# Mutating a nanobody against a bacterial CXXX repeat peptide modification system protein

The target was a bacterial CXXX repeat peptide modification system protein.

Target sequence: MRNQEDWKACRTCKKHGKKELVGQVTPEERDEIRFLYERKNGLLELSLTLNKLPEQELENSGLYHKLVHDISDISARFQRWWDEKSQTYRWKNVDGGSWEIDFDSCNIFLRQ

Starting nanobody, numbered sequentially along its chain: EVQLVESGGGLVQAGGSLRLSCVASGITNSKSVMAWYRQPPGNERDWVATILGKVAYLADSVKGRFTVSRDNAKNTLYLQMNSLEPEDTATYYCWDLGRNIWGQGTLVTVSS

All structures and binding effects described here were computed, and none should be taken as an experimental result.

## 1. Y57→L and W95→Y

The first candidate paired Y57→L in CDR2 with W95→Y in CDR3, and it was predicted to diminish binding. Binder Y57 had both leaned on and hydrogen-bonded to target H69, whereas leucine, lacking a hydroxyl, kept only the packing. Position 95 exchanged its contact with target S75 for a hydrogen bond to target K40. Either loss could have been responsible, and the starting design remained the incumbent.

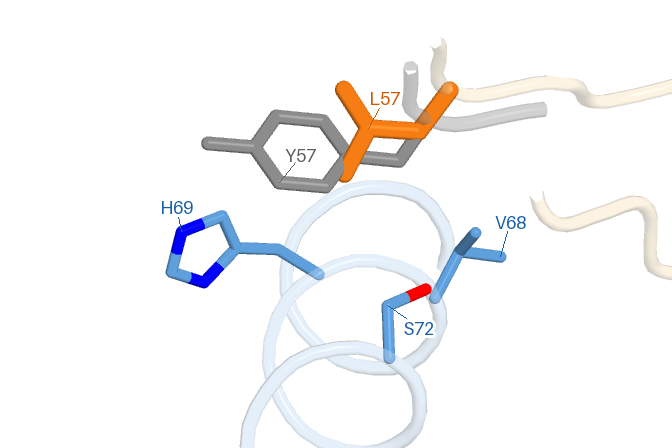
Y57→L beside target V68, H69 and S72, with the old side chain in gray, the new one in orange and target residues in blue. In every panel, a dashed line is a polar contact in that particular model; the text goes by what most predictions agree on, which may be fewer bonds.

## 2. L97→I

The CDR3 mutation L97→I was predicted to boost binding. Leucine had rested on target L44, while isoleucine settled against target S75. Elsewhere, binder W47 gained a hydrogen bond to target S72, and binder Y57 picked up packing with target H65 and V68. Since the isomers differ mainly in where they branch, the benefit probably came from shape. This candidate became the incumbent.

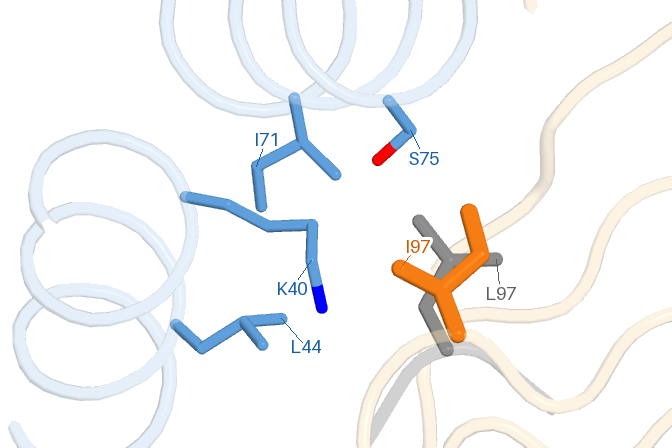
L97→I among target K40, L44, I71 and S75.

## 3. I97→F

At the same position, I97→F was expected to hurt badly. Phenylalanine left target S75 to contact target K40, L43, L44 and I71, and its backbone hydrogen-bonded to that lysine. However, the nanobody shifted, losing the salt bridge from its R45 to target D83 and the packing of its W95 on target Q79. The larger ring apparently fitted only at the expense of other parts of the interface, and isoleucine was kept.

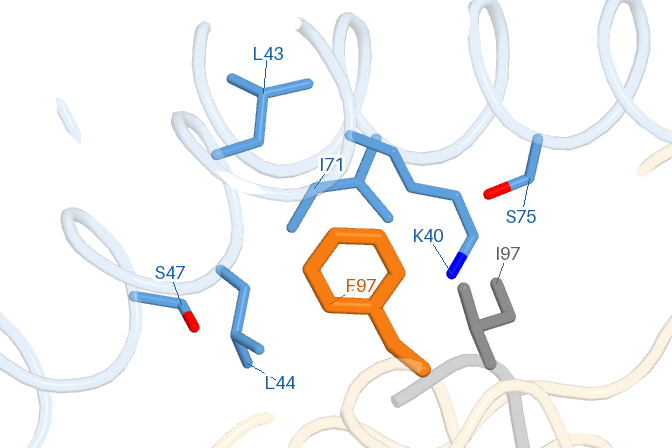
I97→F with target K40, L43, L44, I71 and S75.

## 4. V55→L and N100→W

Combining V55→L in CDR2 with N100→W in CDR3 was predicted to be very harmful. Binder V55 had nestled against target Y64, H65 and V68, while binder N100 had no consistent partner. The candidate could not be placed reliably on the target, so its contacts offered no explanation. Both mutations added bulk, making crowding plausible at either site, and neither was retained.

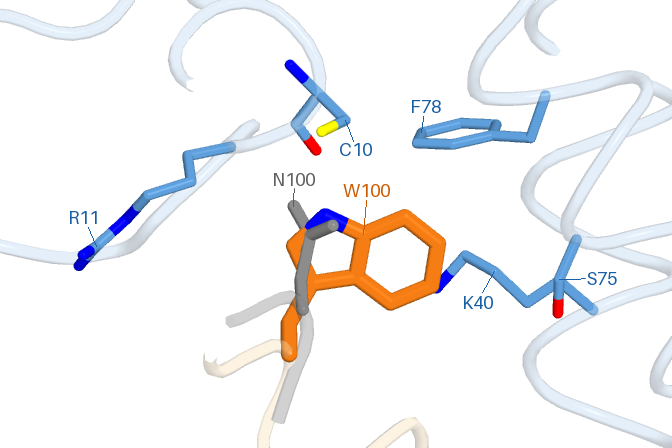
N100→W with target C10, R11, K40, S75 and F78.

## 5. L52→T

On its own, L52→T in CDR2 was predicted to diminish binding sharply. Leucine had lain against target Y64 and V68. Threonine still touched both and even hydrogen-bonded to the tyrosine through backbone and side chain, but the binder changed its seating. This patch seemed to need leucine's nonpolar reach more than extra polar contacts. The incumbent stood.

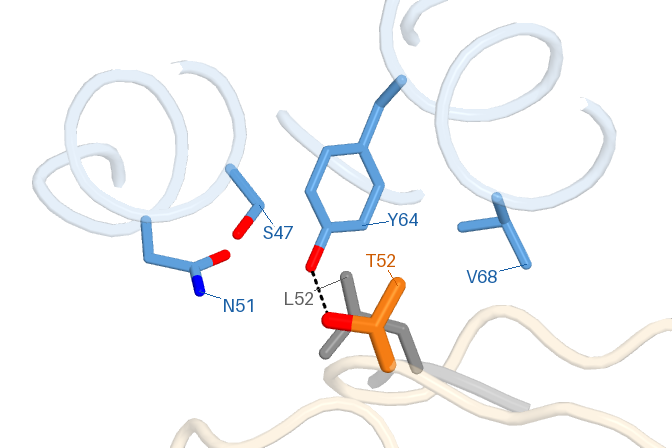
L52→T near target S47, N51, Y64 and V68.

## 6. Y57→D and L58→Y

The neighbouring CDR2 mutations Y57→D and L58→Y were predicted to be helpful. Binder Y57 had spread across target H65, V68 and H69; the much shorter aspartate stayed against H69 and hydrogen-bonded to both it and target S72. Binder W47 lost its hydrogen bond to that serine, and binder T50 its packing there.

A carboxylate is a good acceptor for histidine and serine donors, which may explain the gain. Binder position 58 made no lasting contact before or after, though an indirect contribution could not be excluded. Both mutations entered the incumbent.

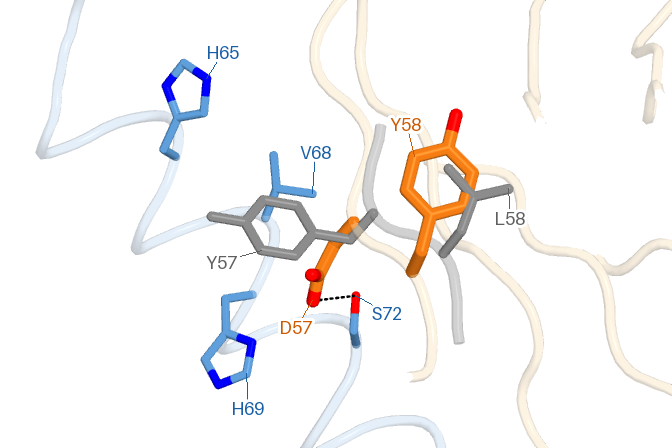
Y57→D and L58→Y with target H65, V68, H69 and S72.

## 7. K31→D and G53→N

With K31→D in CDR1 and G53→N in CDR2, predicted binding was essentially unchanged. Asparagine hydrogen-bonded to target N51 and Y64, where glycine had only grazed the surface. Meanwhile, position 31 gave up most of its contact with target N51, and binder K54 lost its salt bridge to target E59. Gains and losses may have cancelled, and the candidate was not adopted.

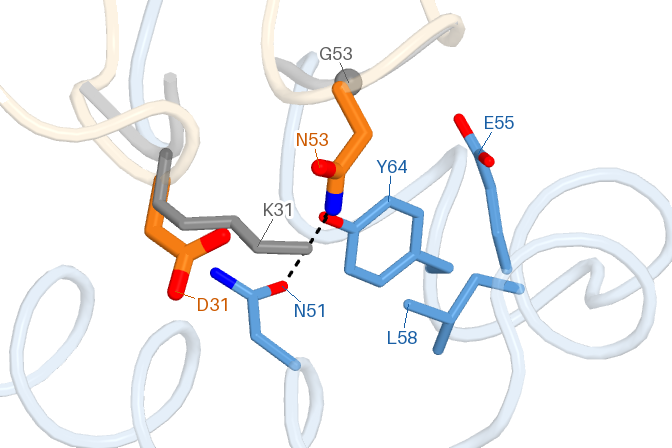
G53→N and K31→D near target N51, E55, L58 and Y64.

## 8. G53→N and G98→T

Pairing G53→N with G98→T in CDR3 was expected neither to help nor to hurt. The asparagine again bonded to target N51 and Y64, while threonine, like the glycine before it, merely brushed target L44. Binder K54 lost contacts with target E55 and E59, and binder D57 its hydrogen bond to target S72, perhaps offsetting the new bonds. The incumbent was unchanged.

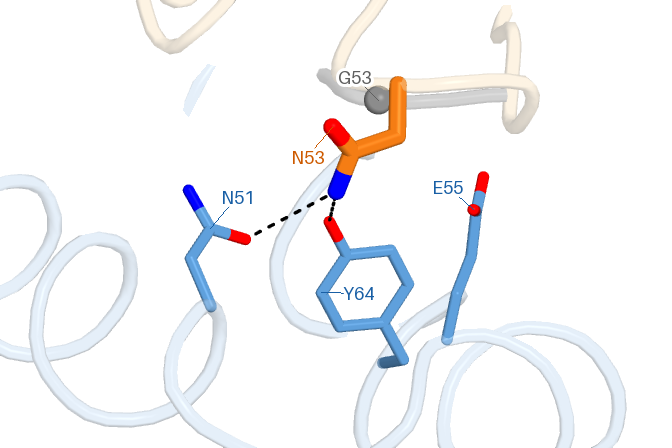
G53→N beside target N51, E55 and Y64.

## 9. K31→L and K54→A

Replacing lysines in CDR1 and CDR2, through K31→L and K54→A, was predicted to be harmful. Leucine did not maintain the contact with target N51. Alanine still touched target E59, but lost the salt bridge to it and the packing on target E55. Binder D57 also lost its bond to target S72. New contacts from binder L52 and V55 apparently did not compensate, although the cost could not be assigned to one mutation. Both were dropped.

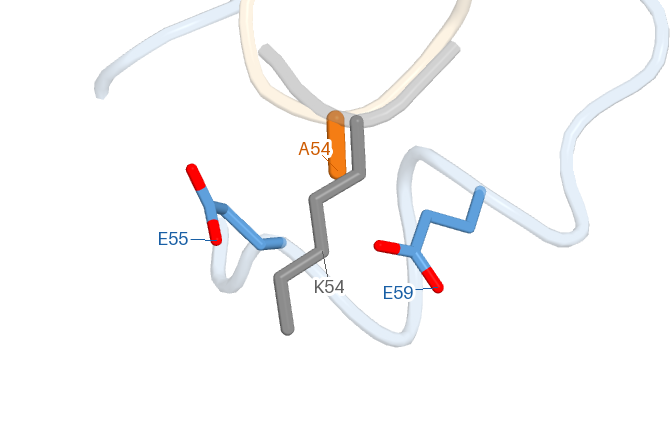
K54→A opposite target E55 and E59.

## 10. G53→N and N100→D

A candidate carrying G53→N and the CDR3 mutation N100→D was predicted to be harmless, but no better than the incumbent. The asparagine made its familiar hydrogen bonds to target N51 and Y64. Position 100, previously without a steady partner, now skimmed target A9, C10 and R11, probably too lightly to matter. Neither mutation was carried forward.

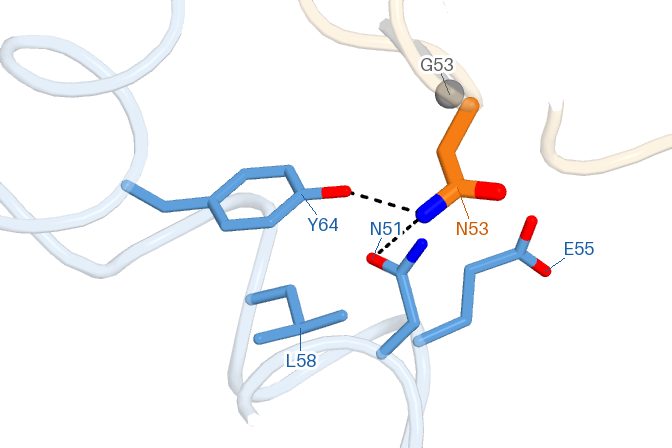
G53→N with target N51, E55, L58 and Y64.

## 11. K31→D and V33→A

Together, the CDR1 mutations K31→D and V33→A were predicted to boost binding. Position 31 traded packing against target N51 for a hydrogen bond to it from the binder backbone. Alanine largely withdrew from target L44 and I71, which valine had pressed against. In CDR2, L52 gained contact with target S47 and V55 with target E59, although binder K54 lost its salt bridge.

Trimming position 33 may have let the neighbouring loop settle more favorably. K31→D had brought no gain alongside G53→N, which hinted at a role for the alanine, but neither CDR1 mutation was tested alone. The pair passed into the new incumbent.

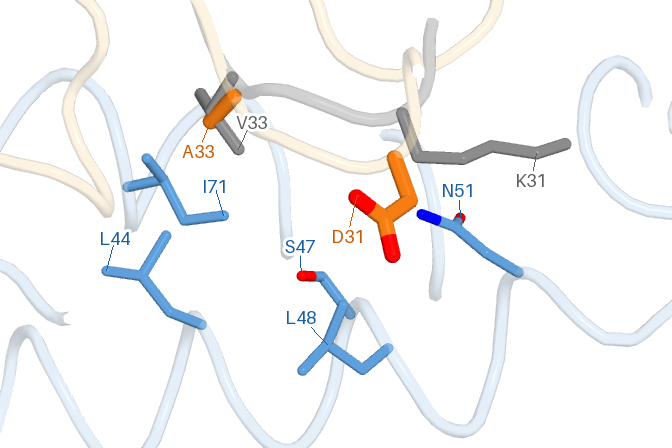
V33→A and K31→D among target L44, S47, L48, N51 and I71.

## 12. G53→N

By itself, G53→N was predicted to leave binding about where it was. Glycine had scarcely reached target Y64, and asparagine once more hydrogen-bonded to it and to target N51. However, binder L52 came away from target S47, and framework E44 of the binder approached the like-charged target E84. Surface hydrogen bonds must also compete with water, which may be why these brought no net benefit. Glycine stayed.

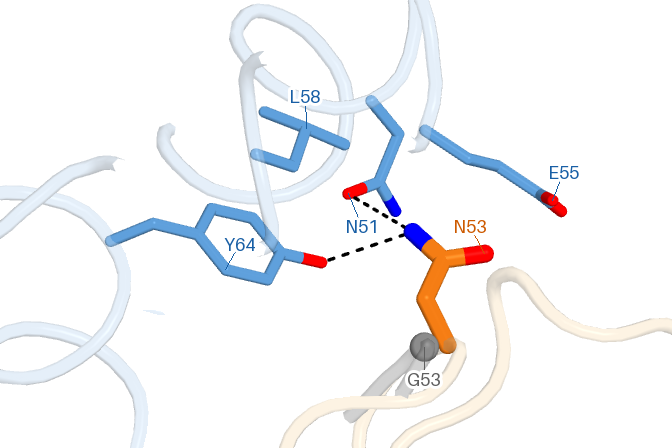
G53→N near target N51, E55, L58 and Y64.

## 13. G53→N and K54→V

The adjacent CDR2 mutations G53→N and K54→V were expected to make little difference. The binder moved, and the asparagine now lay against target L58 without its earlier hydrogen bonds. Valine preserved lysine's packing on target E55 and E59, although binder V55 lost touch with the latter. A positive charge at position 54 therefore seemed dispensable here, consistent with the salt bridge already being absent. The incumbent held.

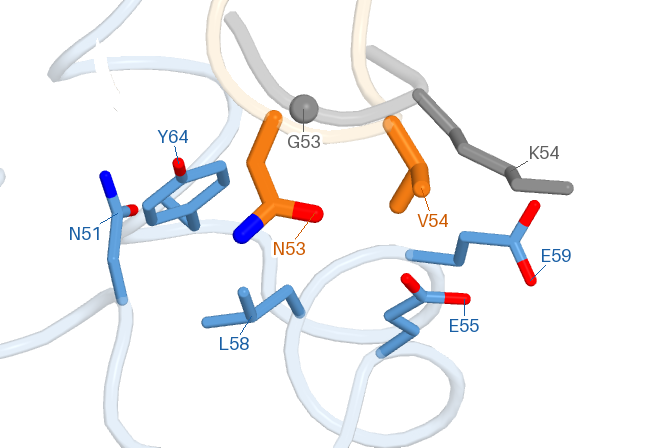
K54→V and G53→N with target N51, E55, L58, E59 and Y64.

## 14. A56→K

A large loss of binding was predicted for A56→K in CDR2. Alanine had made only glancing contact with target V68, and the lysine variant yielded no trustworthy binding arrangement. A long, charged side chain may have been hard to accommodate between binder V55 and D57, both of which engaged the target, but no contacts were available to confirm that. Alanine was retained.

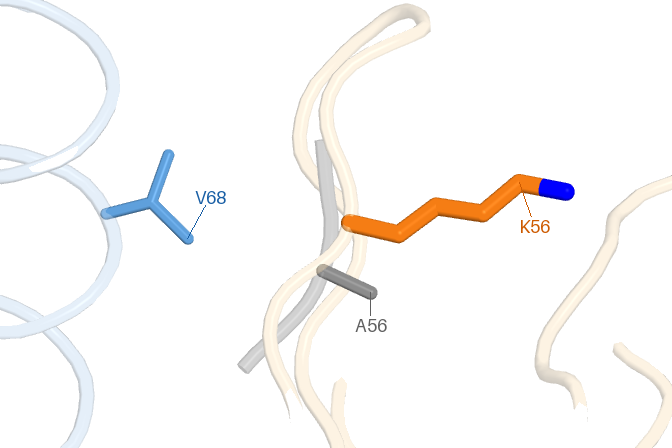
A56→K beside target V68.

## 15. T50→V and L52→N

Also in CDR2, T50→V with L52→N was predicted to be severely harmful. Valine touched target S72 but could not reproduce threonine's hydrogen bond to it. Asparagine kept the backbone bond to target Y64 and added a side-chain bond, yet surrendered leucine's packing on target S47, Y64, L67 and V68. The binder shifted, and its I97 lost the contacts it had by then formed with target K40. The result echoed L52→T, though T50→V could have contributed, and the candidate was discarded.

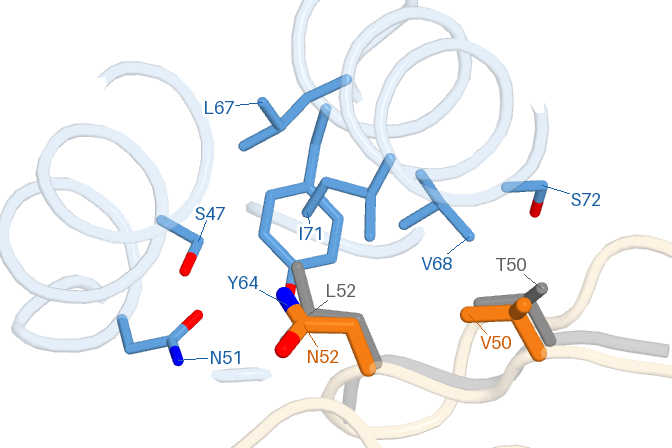
L52→N and T50→V with target S47, Y64, L67, V68 and S72.

## 16. G98→T

Tested alone, G98→T in CDR3 was predicted to be harmless, without improving anything. Glycine had lightly touched target L44, and threonine only extended that marginal contact to target L48. As the nanobody repositioned, its W95 took over packing against target K40 from its I97. This looked like an even exchange, and the incumbent remained.

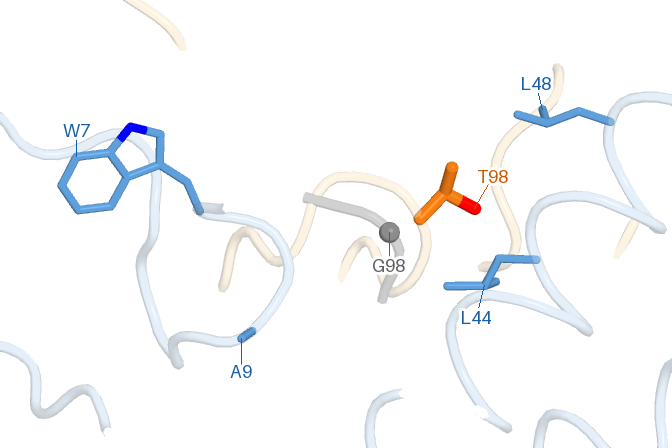
G98→T near target W7, A9, L44 and L48.

## 17. K54→S and I97→S

Introducing K54→S in CDR2 and I97→S in CDR3 was expected to hurt greatly. Binder S54 stayed against target E55 and E59 and hydrogen-bonded to both. Binder S97 kept contact with target L44, but lost isoleucine's packing on target K40 and S75 and its backbone bond to K40. The binder also moved, breaking its L52 contact with target S47 and its D57 bond to target S72. Since position 54 had tolerated valine, lost nonpolar bulk at 97 was the likelier, though unproven, cause. Neither serine was kept.

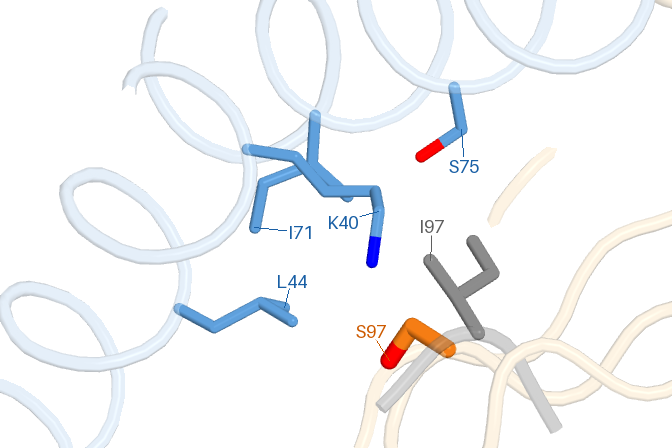
I97→S among target K40, L44, I71 and S75.

## 18. T50→H and L52→W

The CDR2 combination of T50→H and L52→W was predicted to diminish binding drastically. In the incumbent, threonine had hydrogen-bonded to target S72, and leucine had fitted among target S47, Y64, L67 and V68. No dependable placement emerged for the candidate, so its contacts were unknown. One or both rings may have been too large for this closely packed region, and the incumbent was left as it was.

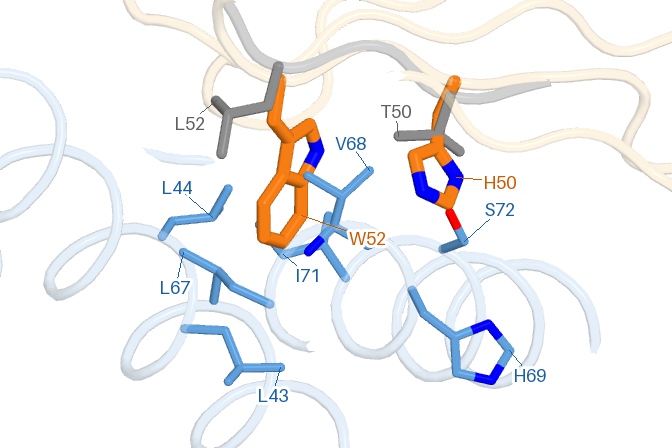
L52→W and T50→H, laid onto the earlier design's pose, with target L43, L44, L67, V68, I71 and S72.

## What this target wanted from a binder

The best design was candidate 11, which carried K31→D, V33→A, Y57→D, L58→Y and L97→I. It was predicted to bind far better than the starting nanobody, and its interface was modelled with confidence.

Final sequence: EVQLVESGGGLVQAGGSLRLSCVASGITNSDSAMAWYRQPPGNERDWVATILGKVADYADSVKGRFTVSRDNAKNTLYLQMNSLEPEDTATYYCWDIGRNIWGQGTLVTVSS

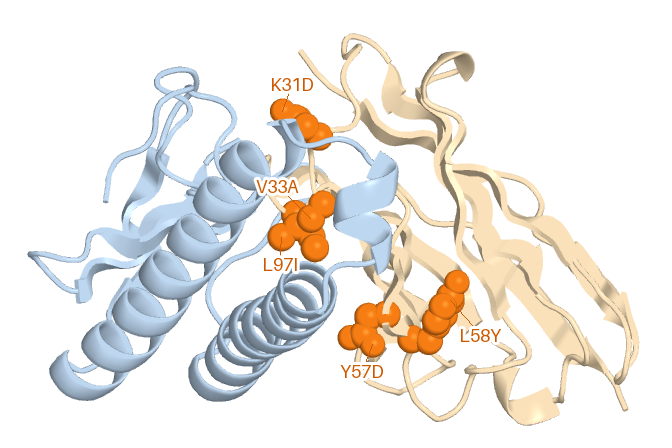
The whole final complex, with the target in pale blue, the binder in pale orange and side chains that differ from the start as orange spheres.

The predictions favored medium-sized aliphatic side chains against the target's helices. Binder L52 covered target S47, Y64, L67 and V68, with binder V55 alongside on target E59, Y64, H65 and V68. In CDR3, isoleucine was the best residue tried at position 97, where it met target K40, L44 and S75.

Around these anchors, the favored design used short polar groups: binder T50 and D57 bonded to target S72, D57 also to target H69, and the backbone of binder D31 to target N51. Alanine suited binder positions 33 and 56, although the evidence for 31, 33, 57 and 58 came only from paired mutations. Binder W47, W95 and W102 rested on target S72, S75 and Q79, respectively, and binder R45 formed a salt bridge with target D83. There was some latitude at binder positions 53, 54 and 98, but no predicted gain.

The predictions argued against polar replacements at binder position 52, an aromatic ring at 97 and lysine at 56. Less directly, they disfavored serine at 97 and added bulk at 50, 52 or 55. Extra hydrogen bonds or contacts did not reliably improve predicted binding, and no candidate that shifted the nanobody's seating came out ahead.